Target, an MmcQ/YjbR family DNA-binding protein from an Actinomycetota bacterium: MTASAADDEFWEAAAPLLERPGVTRSTMMGYPCLRLHGDFFASWDPHQHALVVKLDRKTVTALIEKGLGEPFAPSGRPFREWVSVQASARQSWPDRLDAAFDCAVERAATPSVKRAR

Starting antibody Fv: VH: QVQLQESGPGLVKPSETLSLTCTVSGYSEGITYYDGWIRQPPGKGLEWIGSILTEDMISYNPSLKTRVTISVDTSKNQFSLKLSSVTAADTAVYYCARATDVEVGGTPHLLSGFNIWGQGTMVTVSS VL: QSALTQPPSASGSPGQSVTISCTGTSSDIGGRGLVSWYQQHPGKAPKLMIYEDSKRPSGVPDRFSGSKSGNTASLTVSGLQAEDEADYYCSSLIGFQVIVFGGGTKLTVL

Predicted starting complex, target first:
Amino acid sequence: MTASAADDEFWEAAAPLLERPGVTRSTMMGYPCLRLHGDFFASWDPHQHALVVKLDRKTVTALIEKGLGEPFAPSGRPFREWVSVQASARQSWPDRLDAAFDCAVERAATPSVKRAR
Amino acid sequence: QVQLQESGPGLVKPSETLSLTCTVSGYSEGITYYDGWIRQPPGKGLEWIGSILTEDMISYNPSLKTRVTISVDTSKNQFSLKLSSVTAADTAVYYCARATDVEVGGTPHLLSGFNIWGQGTMVTVSS
Amino acid sequence: QSALTQPPSASGSPGQSVTISCTGTSSDIGGRGLVSWYQQHPGKAPKLMIYEDSKRPSGVPDRFSGSKSGNTASLTVSGLQAEDEADYYCSSLIGFQVIVFGGGTKLTVL
């Protein structure tokens, strides 16, 4: 799979979300990503050939336990609110992206402690 | 506008912990960034130590991973480096650095490289 | 991988072009690792010259250009000027995981 072809699959899956208010096409550390009102909620890692999405901890745990996603652990420690979904399971990407968007909307509506990112 | 300044002891004894703080000053409203530590032994090249985007997204150089901790104190606009069990091989200039959002076609994009650097601080490991 | 391979030195006369190579493997540059280039004058902090393989930050002149093919990235400095004499480091950001630097190249303007 060429780098261009893999990026196209991510953007194809992401296209419906880009039509939603507040969703923007951006980069996260130079890699393709989606933001809702400036906050990251999904990215494509072409090095690992994986979609990475932000979900609540319970959902992340459930997906990993069911074998529907892998721990996102770039430094060896799994992130509790991010899950990785390999391109080999890309048919599930639209559902994962929709879930990540819903979580992002819920986070934007619920006050939380602000941090430097 | 944004400025980074390293601080900490310039001399550390072998087997002890090297501890540095980077203080961030200047305007930084509403932009995304990630912070890193890079070192450079005298007369040698740059070595990445680690980076932090969020408390849950911290990455370390695999060769240093067991000895390194990076942390953030948002109340003081600071991030810190601890490197335990130091030896003479840890003698270096230590830099803190930041990669920021930049505008591309009216949309912020978080850079893949560090565009803001501190001046660096020399840390010598010696008895 | 501990380091990307750069030539230890490069040189050119004023007005000429110089290309500095940065060679990695399929695990970094060749595996979609994003390449940056840094310029470092003696006693100074590094300055970002190129990010995302070929993009220039604001304020970096267009005579600095970057490219990437296979496992090799290149920095080309055209219209060489005396102030371009410095050390140059490449780096590769490998996914969201790690950053690896090259060993550095001392560029001399003759």

The starting antibody covers a target stretch from Ser26 to Tyr31, which includes two methionines, and reaches Phe40, Phe72 and Phe79. Around these nonpolar residues lie Arg35, Arg80, the basic C-terminal tail and a loop carrying His47. Antibody residues are marked HC (heavy chain) or LC (light chain) and numbered sequentially along each chain; unmarked residues belong to the target. Every structure and binding effect here is computed, and none has been measured.

## Step 1: HC 56

The bottom line on serine in place of HC Asp56 is poorer predicted binding. The aspartate, in CDR-H2, forms a salt bridge with Arg80, while the serine finds no lasting partner. A small neutral hydroxyl is probably a poor replacement for an acid beside this basic surface. The aspartate stays.

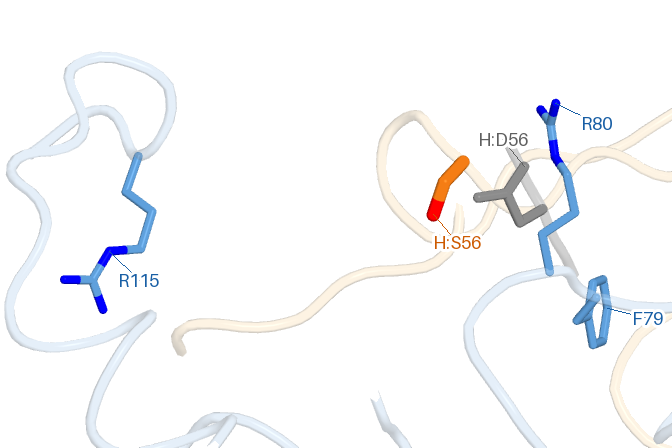
Serine in place of HC Asp56 near Phe79, Arg80 and Arg115, with the old side chain gray, the new one orange and target residues blue. In every panel, a dashed line is a polar contact in that particular model; the text follows the consensus of the predictions, so the two can differ.

## Step 2: HC 108 and 110

Relative to the best design so far, glycine in place of HC Pro108 with glutamine in place of HC Leu110 leaves the predicted association about the same. In CDR-H3, the glycine loses the proline's backbone hydrogen bond to Ser26. The glutamine keeps a backbone bond to Thr27 but trades the leucine's packing on Met29 and Phe40 for Met28. HC Asp56 switches from Arg80 to Lys54, so new contacts may offset the losses. Neither substitution is kept.

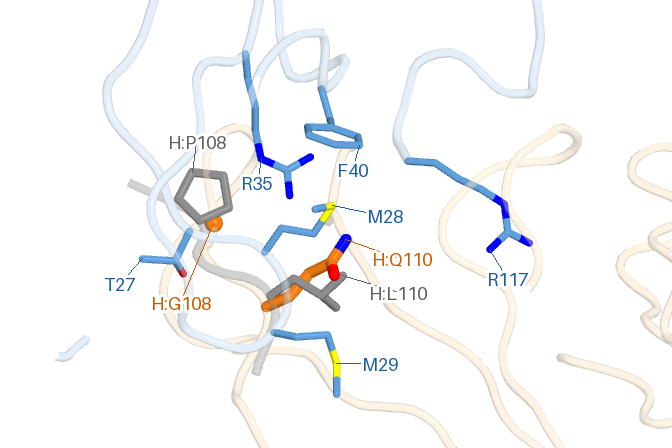
Glycine in place of HC Pro108 and glutamine in place of HC Leu110, with Thr27, Met28, Met29, Arg35 and Phe40.

## Step 3: HC 33 and 55

With aspartate in place of HC Tyr33 and tyrosine in place of HC Glu55, predicted binding moves downward. Both new residues turn to Lys114, the aspartate through a salt bridge and the tyrosine through packing. They give up the old tyrosine's contact with Ala116 and the glutamate's bridge to Arg115, and HC Asp56 parts from Arg80. The new ion pair apparently does not cover these losses, and both substitutions are dropped.

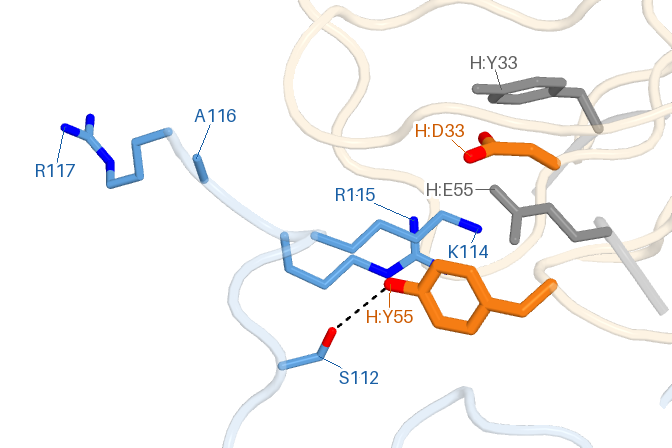
Aspartate in place of HC Tyr33 and tyrosine in place of HC Glu55, beside the target's Lys114, Arg115, Ala116 and Arg117.

## Step 4: HC 33

For histidine in place of HC Tyr33, predicted affinity is flat. The tyrosine in CDR-H1 rests against Ala116, whereas the smaller ring only grazes Arg117. That packing on the tail therefore seems to contribute little. The design stays as it is.

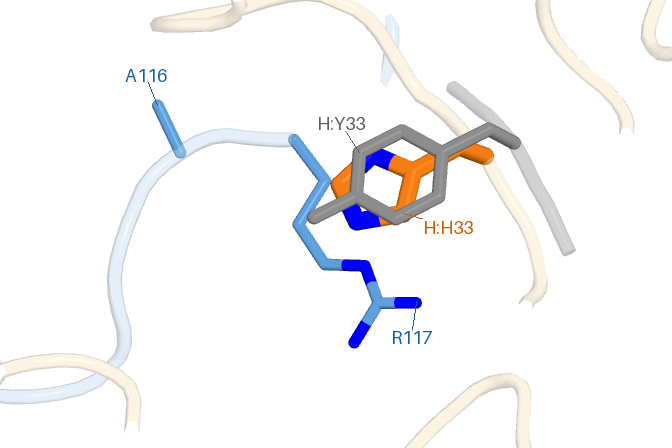
Histidine in place of HC Tyr33, with Ala116 and Arg117.

## Step 5: HC 108 and LC 31

Valine in place of HC Pro108 and aspartate in place of LC Gly31 leave modelled binding essentially unaffected. The valine preserves the hydrogen bond to Ser26, which uses the backbone and so needs no proline. The aspartate, in CDR-L1, loses the glycine's backbone bond to His47 and gains no steady contact. Salt bridges form and break elsewhere, perhaps cancelling out. Neither substitution is adopted.

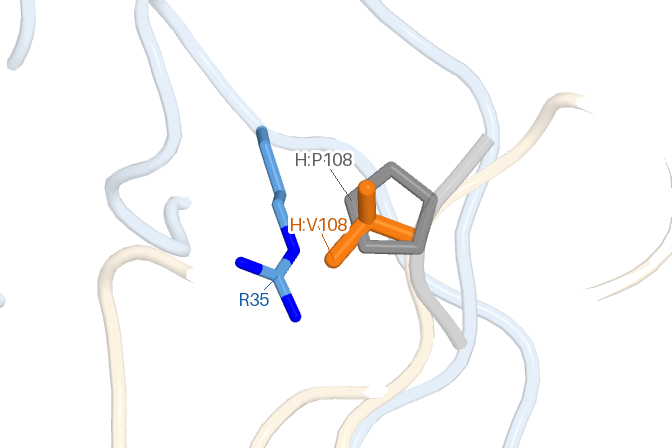
Valine in place of HC Pro108, with Arg35.

## Step 6: HC 56

Against the best design so far, leucine in place of HC Asp56 weakens the predicted association. The Arg80 salt bridge disappears, and the leucine merely brushes Phe79. Both a small polar residue and a larger nonpolar one now fall short, suggesting that the aspartate's charge is useful here. It stays.

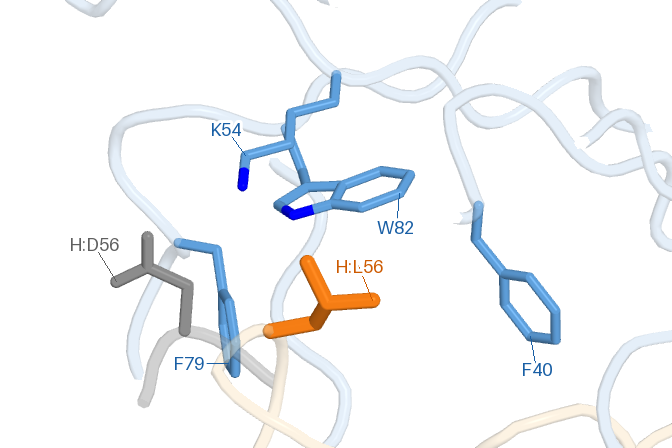
Leucine in place of HC Asp56, with Phe40, Lys54, Phe79 and Trp82, and the old binder laid onto the new pose.

## Step 7: HC 57 and LC 95

Glutamate in place of HC Met57, together with arginine in place of LC Gly95, moves predicted binding in neither direction. The glutamate keeps the methionine's contact with Phe79, loses Phe72 and sits near the like-charged Glu81. In CDR-L3, the arginine exchanges the glycine's backbone bond to Tyr31 for a salt bridge with Asp45 and packing on His47, Gln48 and Pro74. A paired test cannot show what each does alone, and the pair is set aside.

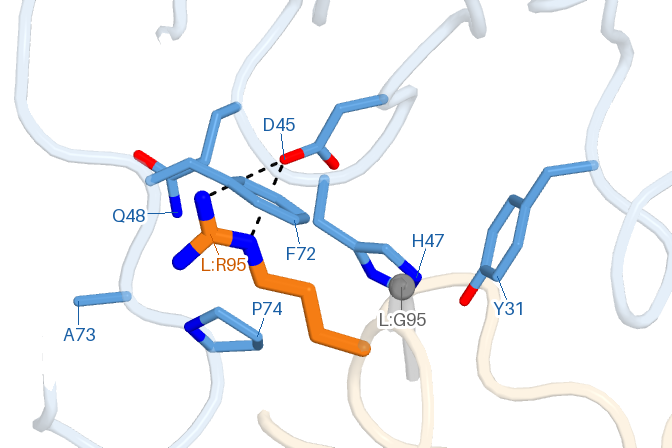
Arginine in place of LC Gly95, with Tyr31, Asp45, His47, Gln48, Phe72 and Pro74.

## Step 8: HC 110 and LC 32

Tyrosine in place of HC Leu110 with leucine in place of LC Arg32 brings predicted affinity down. The tyrosine touches Met29 and Arg35 but loses the backbone bonds to Thr27 and Gly30, possibly because its bulk displaces the loop. The new leucine lies against Met1, Pro46 and His47 and cannot reproduce the arginine's salt bridge to Asp7. Either change could be responsible, and both are discarded.

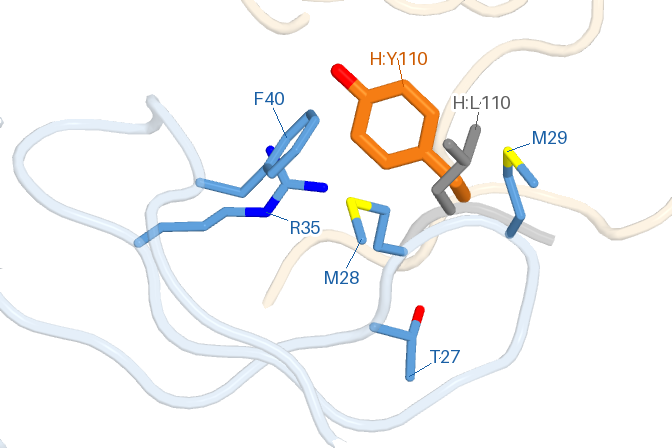
Tyrosine in place of HC Leu110, with Thr27, Met28, Met29, Arg35 and Phe40.

## Step 9: LC 32 and 95

The net result of methionine in place of LC Arg32 and proline in place of LC Gly95 is little change in expected binding. The methionine packs against Pro46 and His47 without the Asp7 bridge. The proline replaces a backbone bond to Tyr31 with nonpolar contact on Met29 and Tyr31. The Asp7 bridge thus looks dispensable, at least in this combination. Neither substitution goes forward.

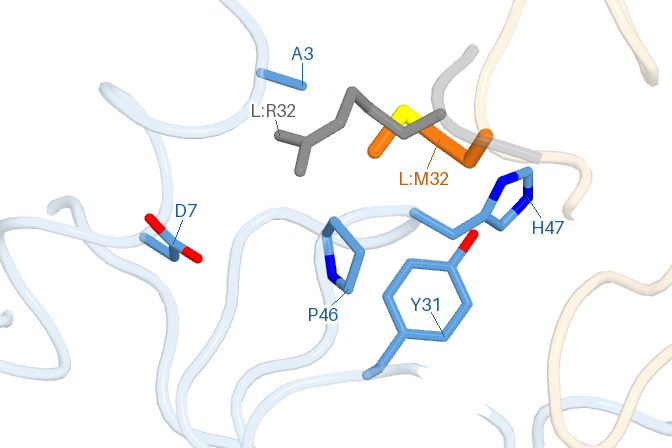
Methionine in place of LC Arg32, with Ala3, Asp7, Tyr31, Pro46 and His47.

## Step 10: HC 56 and 111

Compared with the best design so far, glutamate in place of HC Asp56 and glutamate in place of HC Leu111 loosen the modelled association. The longer acid at HC 56 pairs with Arg57 instead of Arg80 and comes close to Glu81, which should repel it. HC 111 has only glancing contact with Met29 before and after, but now brings a charge near nonpolar surface. Reach may matter as well as charge at HC 56, although the effects cannot be separated. Both are dropped.

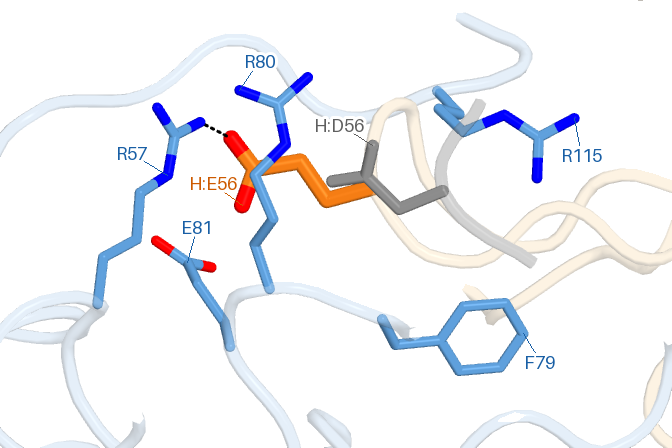
Glutamate in place of HC Asp56, with Arg57, Phe79, Arg80, Glu81 and Arg115.

## Step 11: HC 57

With glutamate in place of HC Met57 alone, predicted binding moves sharply upward. The pose shifts, and the glutamate gives up Phe72 but forms a salt bridge with Arg77 while still lying against Phe79. Its carbon chain suits the ring, and its charged tip suits the basic loop. HC Leu53 and HC Ser112 gain packing on Phe79 and Met29, respectively.

HC Asp56 loses Arg80, so that particular bridge is not essential. The same glutamate makes no Arg77 bridge in step 7, a reminder that a substitution's effect can depend on its companions. This becomes the best design so far.

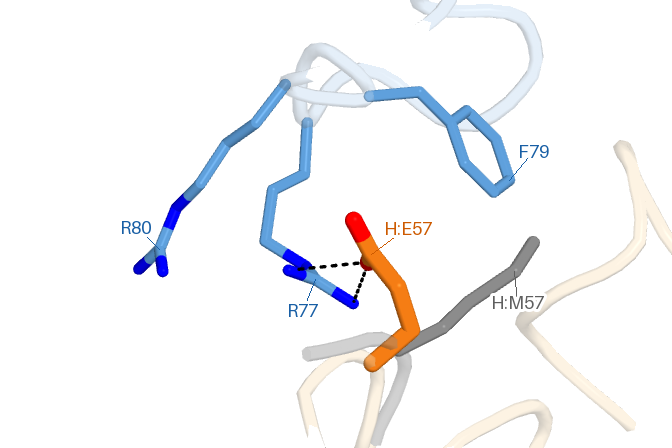
Glutamate in place of HC Met57, with Arg77, Phe79 and Arg80, and the old binder laid onto the new pose.

## Step 12: HC 53

For tyrosine in place of HC Leu53, predicted affinity is down. The leucine in CDR-H2 touches both Met29 and Phe79, whereas the tyrosine keeps only Met29. A branched aliphatic side chain probably fits this space better than a large, flat ring. The leucine stays.

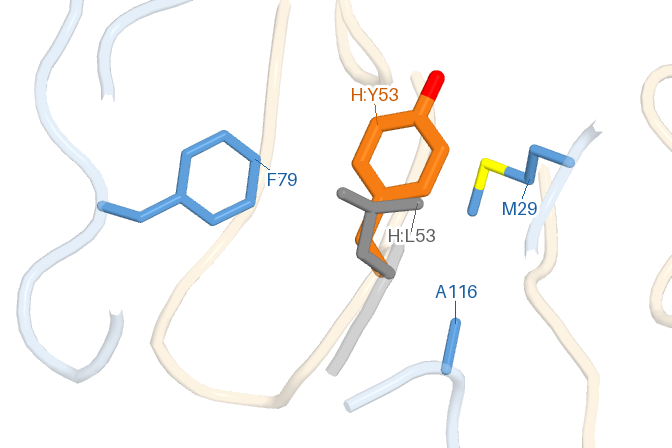
Tyrosine in place of HC Leu53, with Met29, Phe79 and Ala116.

## Step 13: HC 112

The bottom line on valine in place of HC Ser112 is much poorer predicted binding. Both residues pack against Met29, while elsewhere LC Glu52 loses Gly30 and LC Phe96 loses Pro74. These contacts do not explain so large a drop; the branched valine may disturb the shape of CDR-H3. The serine stays.

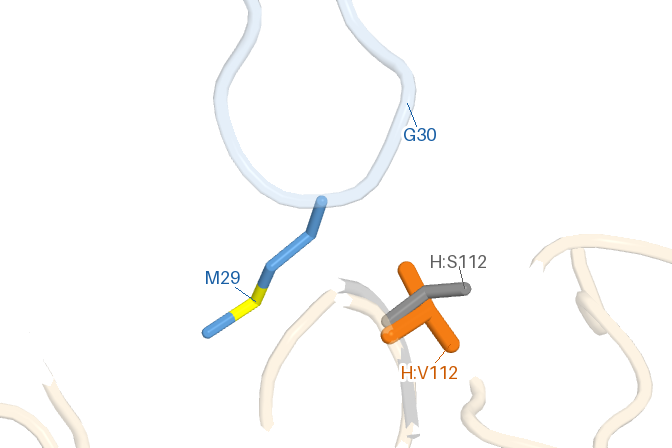
Valine in place of HC Ser112, with Met29 and Gly30.

## Step 14: HC 55 and LC 97

Relative to the best design so far, aspartate in place of HC Glu55 with phenylalanine in place of LC Gln97 strengthens the predicted association. The pose shifts again. By now the glutamate has no steady contact, and the aspartate only grazes Lys114. In CDR-L3, the glutamine hydrogen-bonds to Ser75 and touches Phe79; the phenylalanine gives up that bond and nestles among Met28, Met29, Phe72 and Phe79. Filling this hydrophobic patch is a plausible benefit, though neither substitution is tested alone. Both are carried forward.

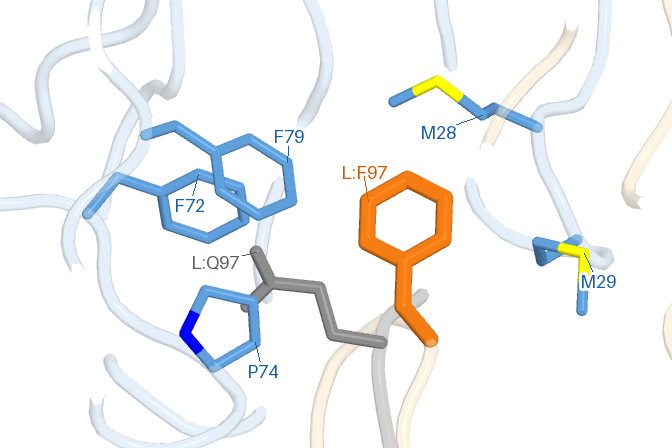
Phenylalanine in place of LC Gln97, with Met28, Met29, Phe72, Pro74 and Phe79, and the old binder laid onto the new pose.

## Step 15: LC 33 and 95

Asparagine in place of LC Gly33 and arginine in place of LC Gly95 send predicted binding upward. Both glycines make only marginal contact with the target at this stage. The asparagine packs against His47 and hydrogen-bonds to it, while the arginine lies against Pro74, without the Asp45 bridge of step 7. HC Leu53 and HC Asp55 also reach Trp82. The added side chains seem to fill unused space, but the gain belongs to the pair, and both are kept.

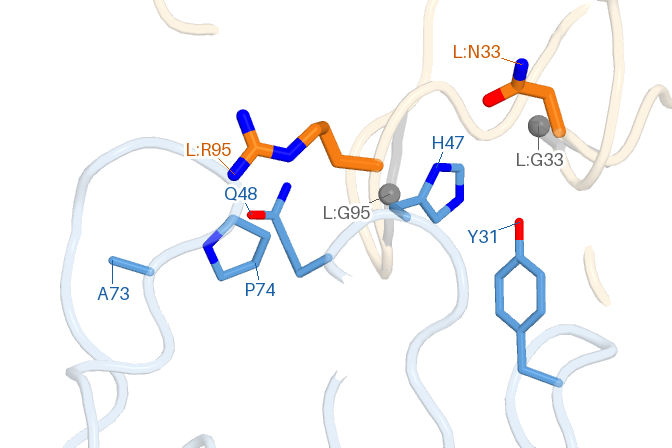
Asparagine in place of LC Gly33 and arginine in place of LC Gly95, with Tyr31, His47, Gln48, Ala73 and Pro74.

## Step 16: HC 53 and LC 97

Phenylalanine in place of HC Leu53 with tyrosine in place of LC Phe97 lowers predicted affinity. HC 53 moves from Trp82 to Met28. The tyrosine retains Met29, Phe72 and Phe79 and adds Pro74, but loses Met28 and Trp82. Its hydroxyl may be unwelcome in this nonpolar patch, or a ring at HC 53 may fit badly, as in step 12. Neither is kept.

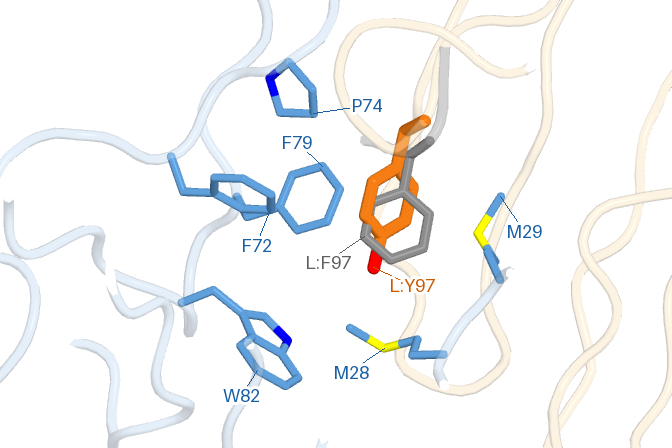
Tyrosine in place of LC Phe97, with Met28, Met29, Phe72, Pro74, Phe79 and Trp82.

## The resulting design

The overall best is the design from step 15, with a confidently modelled interface and far better predicted binding than the start. It carries HC Asp55, HC Glu57, LC Asn33, LC Arg95 and LC Phe97.

Its sequence: VH: QVQLQESGPGLVKPSETLSLTCTVSGYSEGITYYDGWIRQPPGKGLEWIGSILTDDEISYNPSLKTRVTISVDTSKNQFSLKLSSVTAADTAVYYCARATDVEVGGTPHLLSGFNIWGQGTMVTVSS VL: QSALTQPPSASGSPGQSVTISCTGTSSDIGGRNLVSWYQQHPGKAPKLMIYEDSKRPSGVPDRFSGSKSGNTASLTVSGLQAEDEADYYCSSLIRFFVIVFGGGTKLTVL

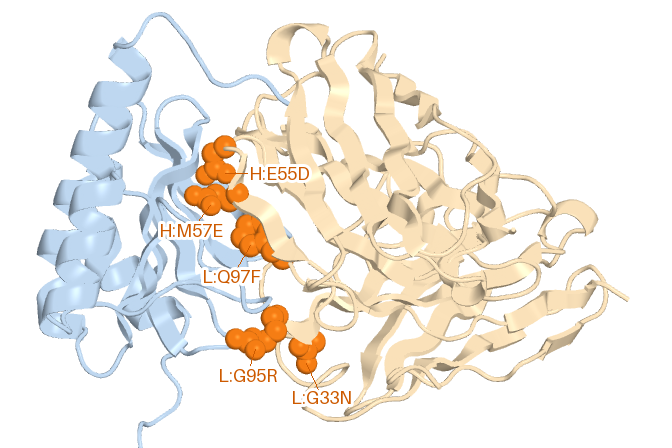
The whole final complex, with the target pale blue, the binder pale orange and side chains that differ from the start as orange spheres.

## What this target wants

The predictions favor a nonpolar center with acids beside it. LC Phe96, LC Phe97, HC Leu53 and HC Leu110 together cover Met28, Met29, Phe72, Phe79 and Trp82. In CDR-H2, HC Asp55 pairs with Lys54 and HC Asp56 with Arg117. HC Glu57, the only substitution to improve the prediction alone, ends up packed on Phe79 and Trp82 and bonded to the backbone of Arg80 and Glu81. The acids change partners as the pose moves, so their placement probably matters more than any one salt bridge.

CDR-H3 holds the Ser26 to Met29 stretch through backbone bonds, while HC Asp101 pairs with Arg35. At the edge, the models favor LC Asn33 against His47 together with LC Arg95 against Pro74.

They argue against neutral replacements for HC Asp56, aromatic rings at HC 53 and, most strongly, valine in place of HC Ser112. Glutamate at HC 56 and tyrosine at HC 55, HC 110 or LC 97 also call for caution, though each fares poorly only as part of a pair.